# Substitutions in a minibinder against a galectin

The target was a galectin from Neoheterodontei.

Target sequence: MVRRIKQPPVPFVHFMDTESIQVITIKGRAPHGASRFSVYLQRGADAEPHEIAFVFDARFNFGNDHNKIVTNSKKGGAWGKEEHRHLAFPFYHDQDFKIKITVDDDSFKMKVNGQTFLEYEQKLSMKSINCIRIQNDILIHEVKLM

Starting minibinder: SQRERDKRLLARLQSWLDSAKKKAQQLKRLRDAVFTSAARAAGVNIPPSSTDISSFPAQAREDLADYDERAQQYKQEIASLQEKIAEVKRRLQ

Predicted starting complex, target first:
Amino acid sequence: MVRRIKQPPVPFVHFMDTESIQVITIKGRAPHGASRFSVYLQRGADAEPHEIAFVFDARFNFGNDHNKIVTNSKKGGAWGKEEHRHLAFPFYHDQDFKIKITVDDDSFKMKVNGQTFLEYEQKLSMKSINCIRIQNDILIHEVKLM
Amino acid sequence: SQRERDKRLLARLQSWLDSAKKKAQQLKRLRDAVFTSAARAAGVNIPPSSTDISSFPAQAREDLADYDERAQQYKQEIASLQEKIAEVKRRLQ
Repeated sequence: MVRRIKQPPVPFVHFMDTESIQVITIKGRAPHGASRFSVYLQRGADAEPHEIAFVFDARFNFGNDHNKIVTNSKKGGAWGKEEHRHLAFPFYHDQDFKIKITVDDDSFKMKVNGQTFLEYEQKLSMKSINCIRIQNDILIHEVKLM
Repeated sequence: SQRERDKRLLARLQSWLDSAKKKAQQLKRLRDAVFTSAARAAGVNIPPSSTDISSFPAQAREDLADYDERAQQYKQEIASLQEKIAEVKRRLQ
């Protein structure tokens, strides 16, 4: 069954059956003046979980970062090595976007606005993950879990 | 040794292939359920293998397209894994 959550508040925290979820789609917009937004695939709903399979952090202006994508994972309470992406930053203030995340056995693959954007090597099984968290400077039009 | 590394690699590749096949089968069941529901809503009696879904509601057409894209990704992944497995088996013969 396709599950749609329309216009939820942010922070968005949603438990999901990750053994059956094959595609996650986020339609949203970074409002004017947005500094950053982030998407977490994690165990449990805590802001500081012990297990994060994949975090995607889009930084317009945050600390010393300008238009930068940062990805990481957290295993047993320990962060991995941050991957600072030198990809063309695909987000613009006040413009709608669509993020599509698919889960393969060895990676998370991400498309932005229909185009392949990045692949992140899977450090944790999605079997251990039961929650998606989306936070910071984002307006969410829809989250689709299929 | 390289031979032992190849044996472990073969086991991992086979496990990933089995997982991809199971996930593709699950995806097909989910996709066909959406198709059947949409066909009923559109008042047509056509099989899930049908390609002309122009009569279906827009949301159902979008969901079926997403399922079909993911199915194509699994097809490509399965083919890639089968090729890698064959290569490793040749090294181990």

All structures and changes in binding described here were predicted by computation, not measured.

## Trial 1: L27->Y and D63->P

L27->Y with D63->P was predicted to diminish binding relative to the starting design, which served as the reference until a variant surpassed it. Binder L27, in helix 1, had rested against target Q22. Binder D63, in helix 2, had packed against target V2 and formed salt bridges with target R4 and K144. The variant could not be placed reliably, but proline removes the charge and tends to disrupt helices, either of which could have contributed.

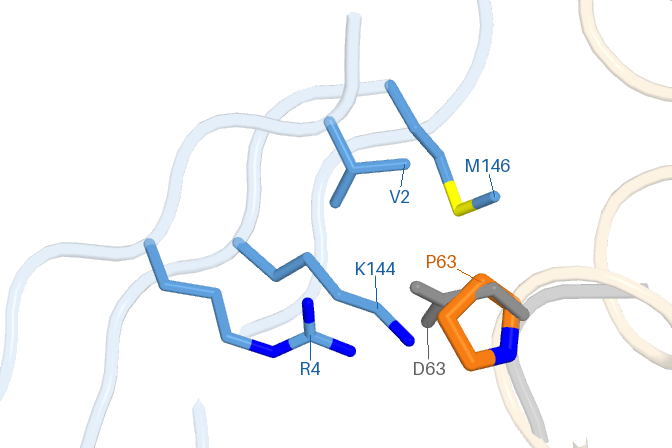
D63->P overlaid on the reference pose, with the old side chain gray, the new one orange, and target V2, R4, K144 and M146 blue. In every panel, a dashed line is a polar contact in that particular model; the text counts only contacts that most of the models share.

## Trial 2: Q59->R and Q73->N

The helix 2 substitutions Q59->R and Q73->N came out behind in the prediction. Binder Q59 had packed against and hydrogen-bonded to target R4, whereas binder Q73 had only grazed target T102. No dependable complex emerged, though repulsion between the new arginine and target R4 was a plausible cause.

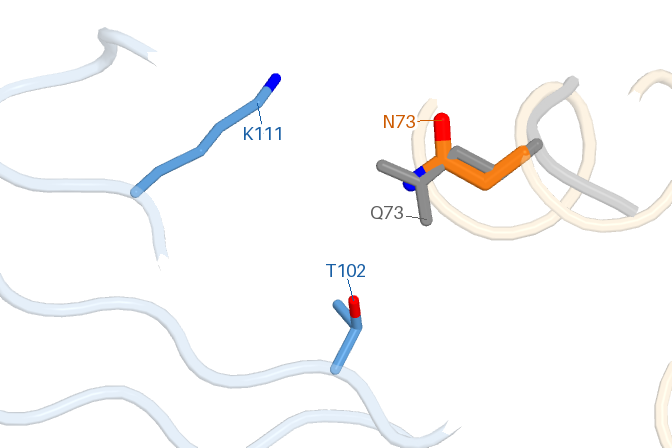
Q73->N overlaid on the reference pose, near target T102 and K111.

## Trial 3: S19->H and R70->N

Combining S19->H with R70->N was predicted to be damaging. Binder S19, in helix 1, had hydrogen-bonded to target D105. Binder R70, in helix 2, had lain against target V23 and T102, bonded to the backbone of target V103 and paired with target D104. The new contacts were uncertain, but asparagine, short and neutral, seemed unlikely to replace arginine's reach and charge.

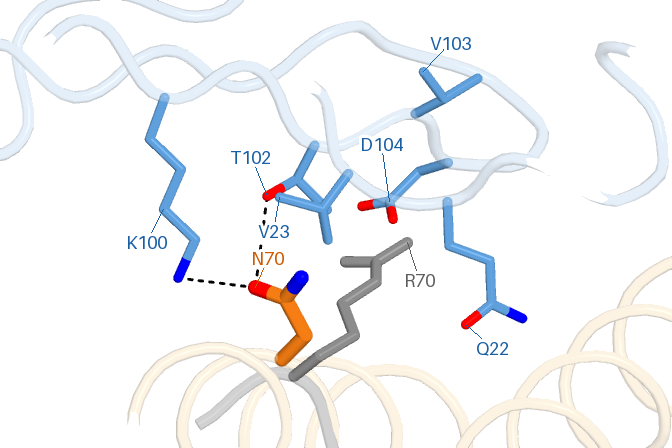
R70->N among target Q22, V23, K100, T102, V103 and D104.

## Trial 4: Q59->M and E62->Q

The prediction rated Q59->M with E62->Q deleterious. Binder Q59 had hydrogen-bonded to target R4, and binder E62, a turn along helix 2, had formed a salt bridge with target K27. The variant had no well-defined binding mode. Methionine is a poor hydrogen-bond partner and glutamine is uncharged, so either substitution may have suited these basic residues less well.

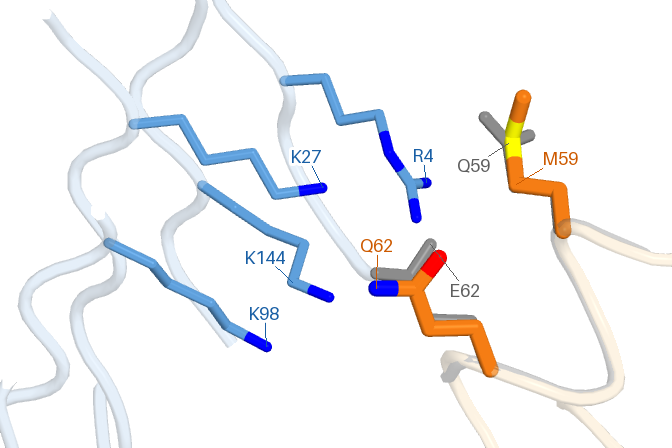
E62->Q and Q59->M on the reference pose, with target R4, K27, K98 and K144.

## Trial 5: D63->Q and R70->H

D63->Q together with R70->H was predicted to diminish binding. Binder D63 had complemented the charges of target R4 and K144, and binder R70 that of target D104. Glutamine is neutral and histidine usually so, which suggested a loss of charge pairing along helix 2, although the modelled complex was too uncertain to confirm it.

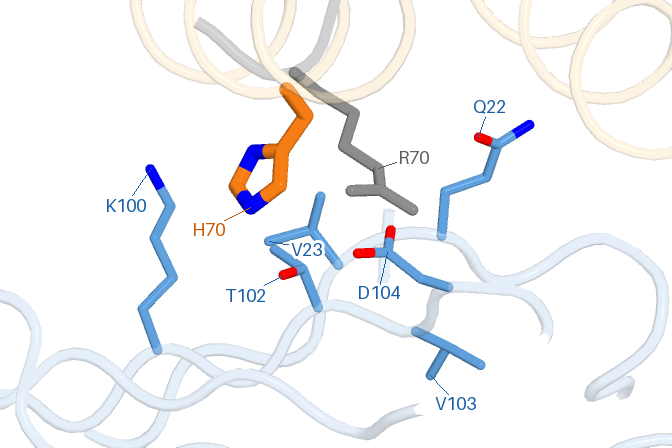
R70->H on the reference pose, among target Q22, V23, K100, T102, V103 and D104.

## Trial 6: K23->I and E77->D

The variant carrying K23->I and E77->D fell behind in the prediction. Binder K23, in helix 1, had made a backbone hydrogen bond with target Q22 and a salt bridge with target D105. Binder E77, in helix 2, had sat near the like charges of target D104 and D105. The new arrangement was unresolved, but the pair presumably removed an attraction to this acidic patch while keeping an acid beside it.

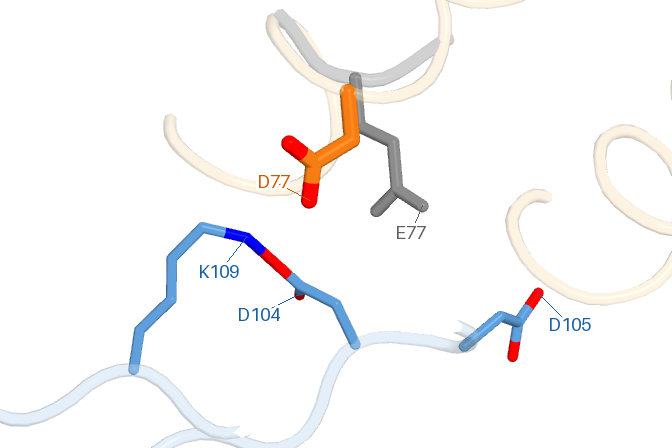
E77->D superimposed on the reference pose, near target D104, D105 and K109.

## Trial 7: S19->A and D66->I

S19->A with D66->I was predicted to be deleterious. Binder D66, in helix 2, had bridged target K100 and K144 and rested against target M146. Isoleucine cannot pair with lysines, and alanine lacks the hydroxyl that binder S19 had offered target D105. Either loss might have mattered, and there was no trustworthy structure to distinguish them.

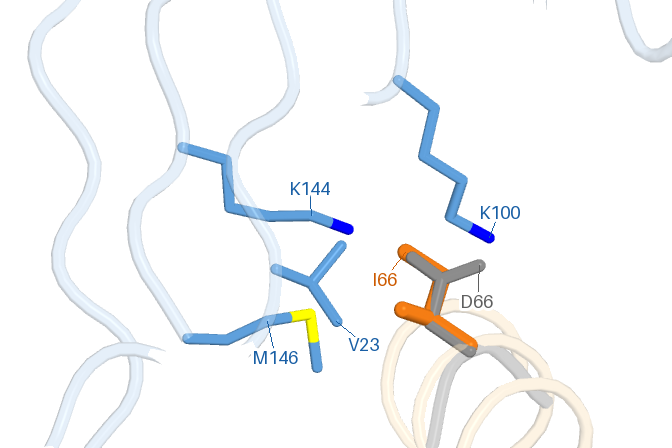
D66->I on the reference pose, with target V23, K100, K144 and M146.

## Trial 8: S19->M and E77->D

Pairing S19->M with E77->D was predicted to be damaging. The binder's position was again poorly determined. Methionine could not reproduce the serine's hydrogen bond to target D105, and aspartate kept a negative charge on the same part of the binder. Histidine, alanine and methionine at binder position 19 had now all appeared in poorer variants, hinting that serine was useful, though none was tried alone.

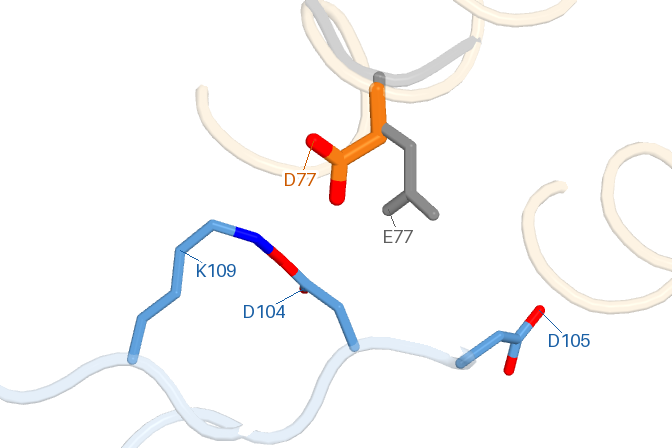
E77->D laid onto the reference pose, beside target D104, D105 and K109.

## Trial 9: A20->Q and E77->F

A20->Q with E77->F came out behind in the prediction, leaving the starting design as the reference. Binder A20, in helix 1, had only brushed target D105, close to binder E77's acidic neighbours on the target. Phenylalanine removed the like charge, yet no convincing complex resulted. The larger side chains may have fitted poorly, but the contacts did not settle the cause.

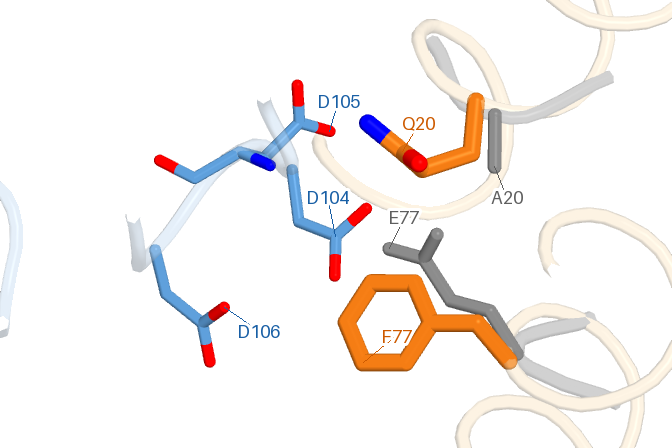
E77->F and A20->Q on the reference pose, with target D104, D105 and D106.

## Trial 10: L27->T and Y74->L

L27->T with Y74->L was predicted to boost binding greatly, and this variant became the reference. Both binder positions faced target Q22. T27 hydrogen-bonded to it where leucine had merely packed, while L74, in helix 2, gave up the tyrosine's hydrogen bond and packing and scarcely reached it.

Nearby, binder K23 gained packing against target Q22, and binder R70 exchanged its hydrogen bond to the backbone of target V103 for one to Q22. The smaller side chains may have let polar partners gather more favorably around this glutamine, though neither substitution could be credited separately.

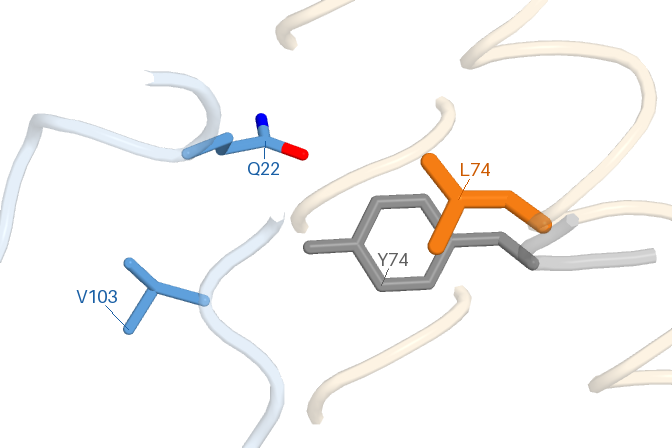
Y74->L beside target Q22 and V103.

## Trial 11: W16->Q and Q73->L

Against the new reference, W16->Q with Q73->L was predicted to diminish binding. Binder W16, in helix 1, had covered the target loop residues D105 and D106, whereas glutamine only skimmed D106. Binder Q73 had lightly touched target T102 and K111, and leucine made no persistent contact. A new salt bridge between binder E62 and target K98 apparently did not compensate, and loss of the broad indole surface seemed the likeliest cost.

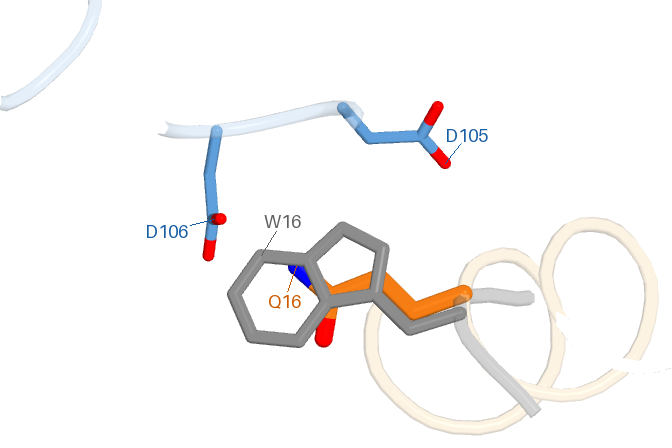
W16->Q next to target D105 and D106.

## Trial 12: E62->Q and D63->W

E62->Q with D63->W was predicted to be severely damaging. These binder acids had formed salt bridges, E62 with target K27 and D63 with target R4 and K144. The variant could not be positioned with confidence. Neutralizing both probably left the basic patch short of partners, and tryptophan may also have crowded target V2.

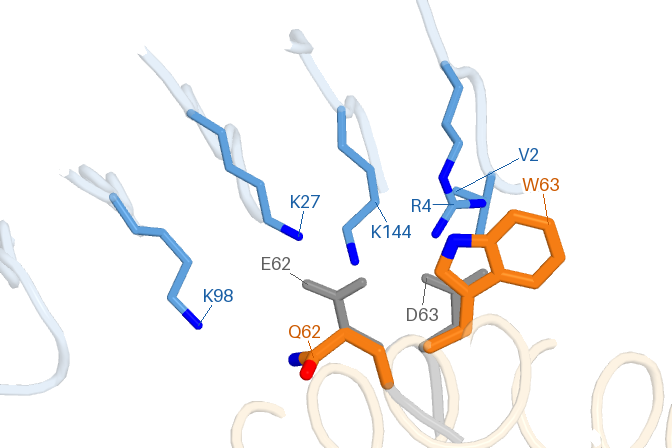
D63->W and E62->Q on the reference pose, with target V2, R4, K27, K98 and K144.

## Trial 13: K23->R and L30->V

The helix 1 substitutions K23->R and L30->V came out behind in the prediction. Binder R23 kept the lysine's contacts with target Q22 and D105, and binder V30, like the leucine, hardly met target M1. Elsewhere, binder R70 lost its packing against target V23. That might have reflected a small shift in fit, but the contacts at the substituted positions did not explain the result.

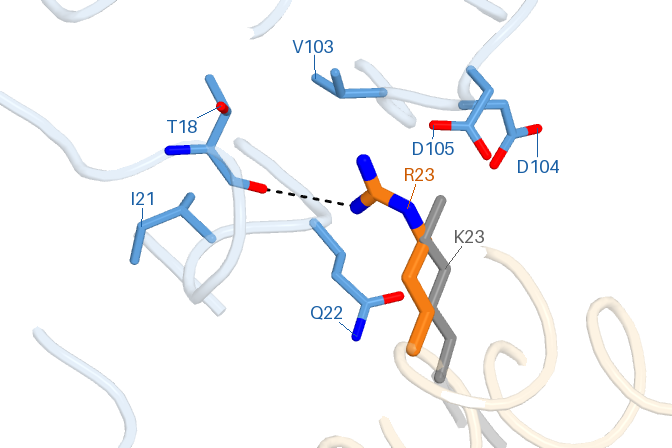
K23->R among target T18, I21, Q22, V103, D104 and D105.

## Trial 14: L30->M and E69->H

L30->M combined with E69->H was predicted to diminish binding sharply. Binder L30 had been marginal against target M1, but binder E69, in helix 2, had formed salt bridges with target K100 and K111. Although the variant's contacts could not be established, removal of that carboxylate seemed the more probable cause.

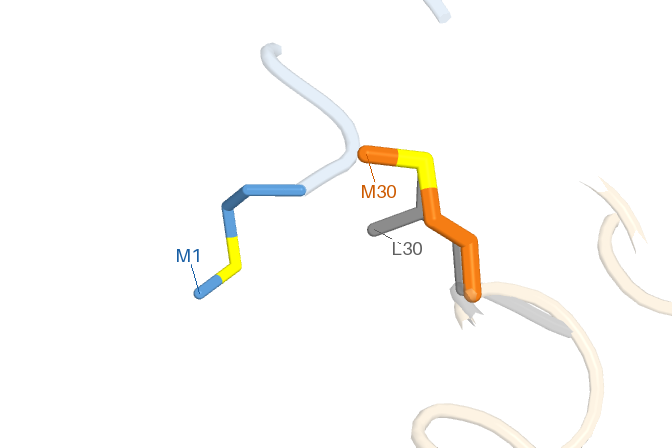
L30->M overlaid on the reference pose, beside target M1.

## Trial 15: Q26->F and E69->A

The prediction rated Q26->F with E69->A strongly deleterious. In the reference, binder Q26, in helix 1, had hydrogen-bonded to target Q22. Phenylalanine has no polar group for that role, and alanine at binder position 69 has no charge for target K100 and K111. No reliable binding mode was found, and either loss could have contributed.

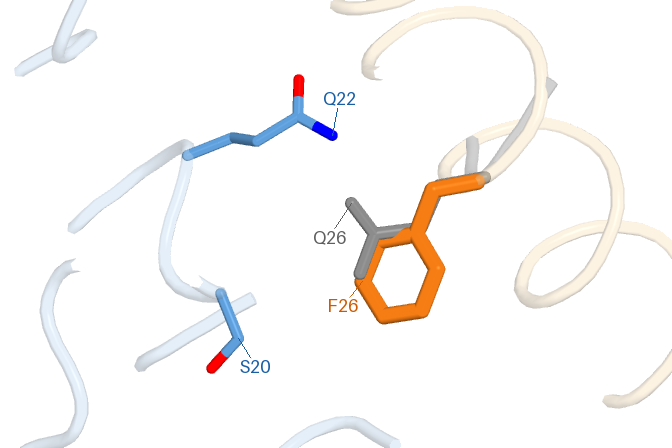
Q26->F on the reference pose, near target S20 and Q22.

## Trial 16: E62->G and E69->R

E62->G with E69->R came out far behind in the prediction, so the trial 10 variant remained the reference. Glycine removed the binder's partner for target K27 and may have loosened helix 2. Arginine reversed the charge that had faced target K100 and K111. The resulting geometry was uncertain, but every replacement of binder E69 had accompanied a large setback, suggesting a preference for an acid there.

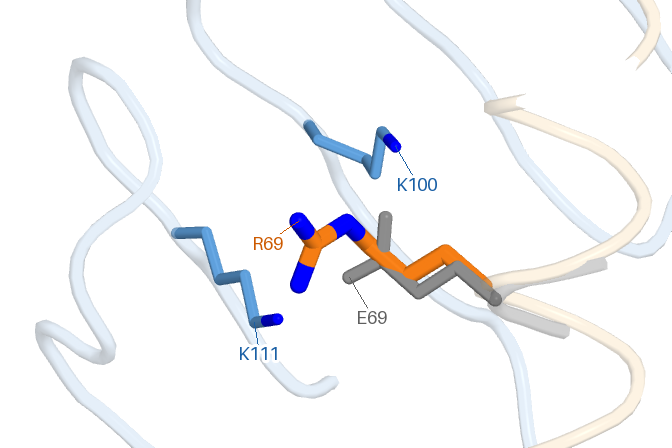
E69->R superimposed on the reference pose, with target K100 and K111.

## Trial 17: Q59->E and E77->N

Q59->E with E77->N was predicted to be advantageous, and both substitutions entered the reference. Binder E59 kept the packing against target R4 and replaced the glutamine's hydrogen bond with salt bridges to target R4 and K6. Binder N77 made only glancing contact with target D104 but no longer presented a like charge to it. Better charge matching at one or both sites apparently outweighed the new proximity of binder E59 and E62 to the acidic target E142.

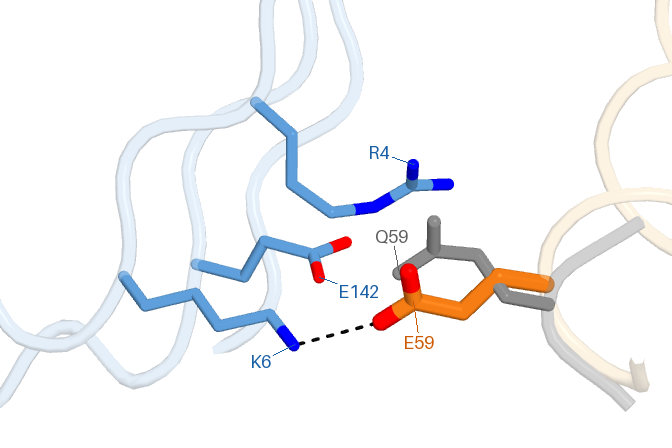
Q59->E with target R4, K6 and E142.

## Trial 18: L30->W and N77->R

L30->W with N77->R was predicted to be beneficial, and the pair was kept. Binder W30 packed against target M1, which leucine had hardly reached. Binder R77 turned the asparagine's faint contact into packing against target D104 and salt bridges with target D104 and D106. Both the larger nonpolar surface and the complementary charge plausibly helped, but their shares could not be separated.

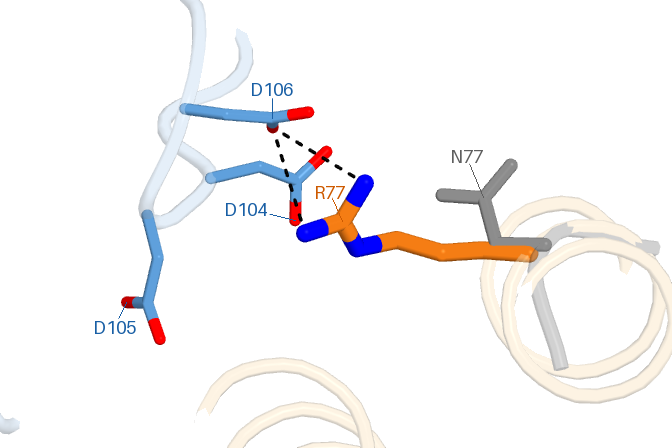
N77->R beside target D104, D105 and D106.

## The resulting design

The trial 18 variant was the best overall and came out far ahead of the start in the prediction. It carried L27->T, L30->W, Q59->E, Y74->L and E77->R, the last by way of asparagine.

Final sequence: SQRERDKRLLARLQSWLDSAKKKAQQTKRWRDAVFTSAARAAGVNIPPSSTDISSFPAEAREDLADYDERAQQLKQRIASLQEKIAEVKRRLQ

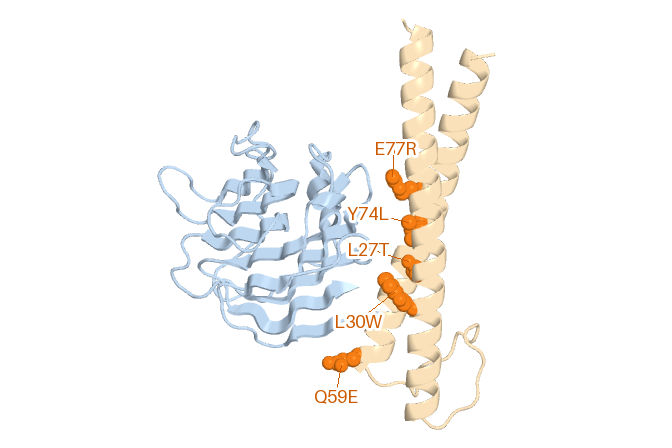
The whole final complex, with the target pale blue, the binder pale orange and side chains that differ from the start as orange spheres.

## What the target wanted from a binder

Because substitutions came in pairs, preferences at single positions remained inferences. Chiefly, the predictions favored matching charge to each patch of the target. Acids at binder positions 59, 62, 63, 66 and 69 lined helix 2 opposite the basic strand residues R4, K6, K27, K100, K111 and K144 of the target. The target's acidic stretch from D104 to D106 was best met by binder K23, R70 and R77, with a small hydrogen-bond donor at position 19.

Around target Q22, the predictions favored polar partners in binder Q26, T27 and R70, accompanied by leucine rather than tyrosine at position 74. Aromatic binder residues supplied packing: W16 against target D105 and D106, W30 against target M1, and Y67, which was never varied, against target V2 and M146.

The predictions argued against neutralizing or reversing the binder's acidic row, placing proline or glycine within it, shortening R70, or giving up the ring of W16 or the polar groups at positions 19 and 26. They also favored keeping an acid away from binder position 77, where a long, positive side chain best complemented the target's aspartates.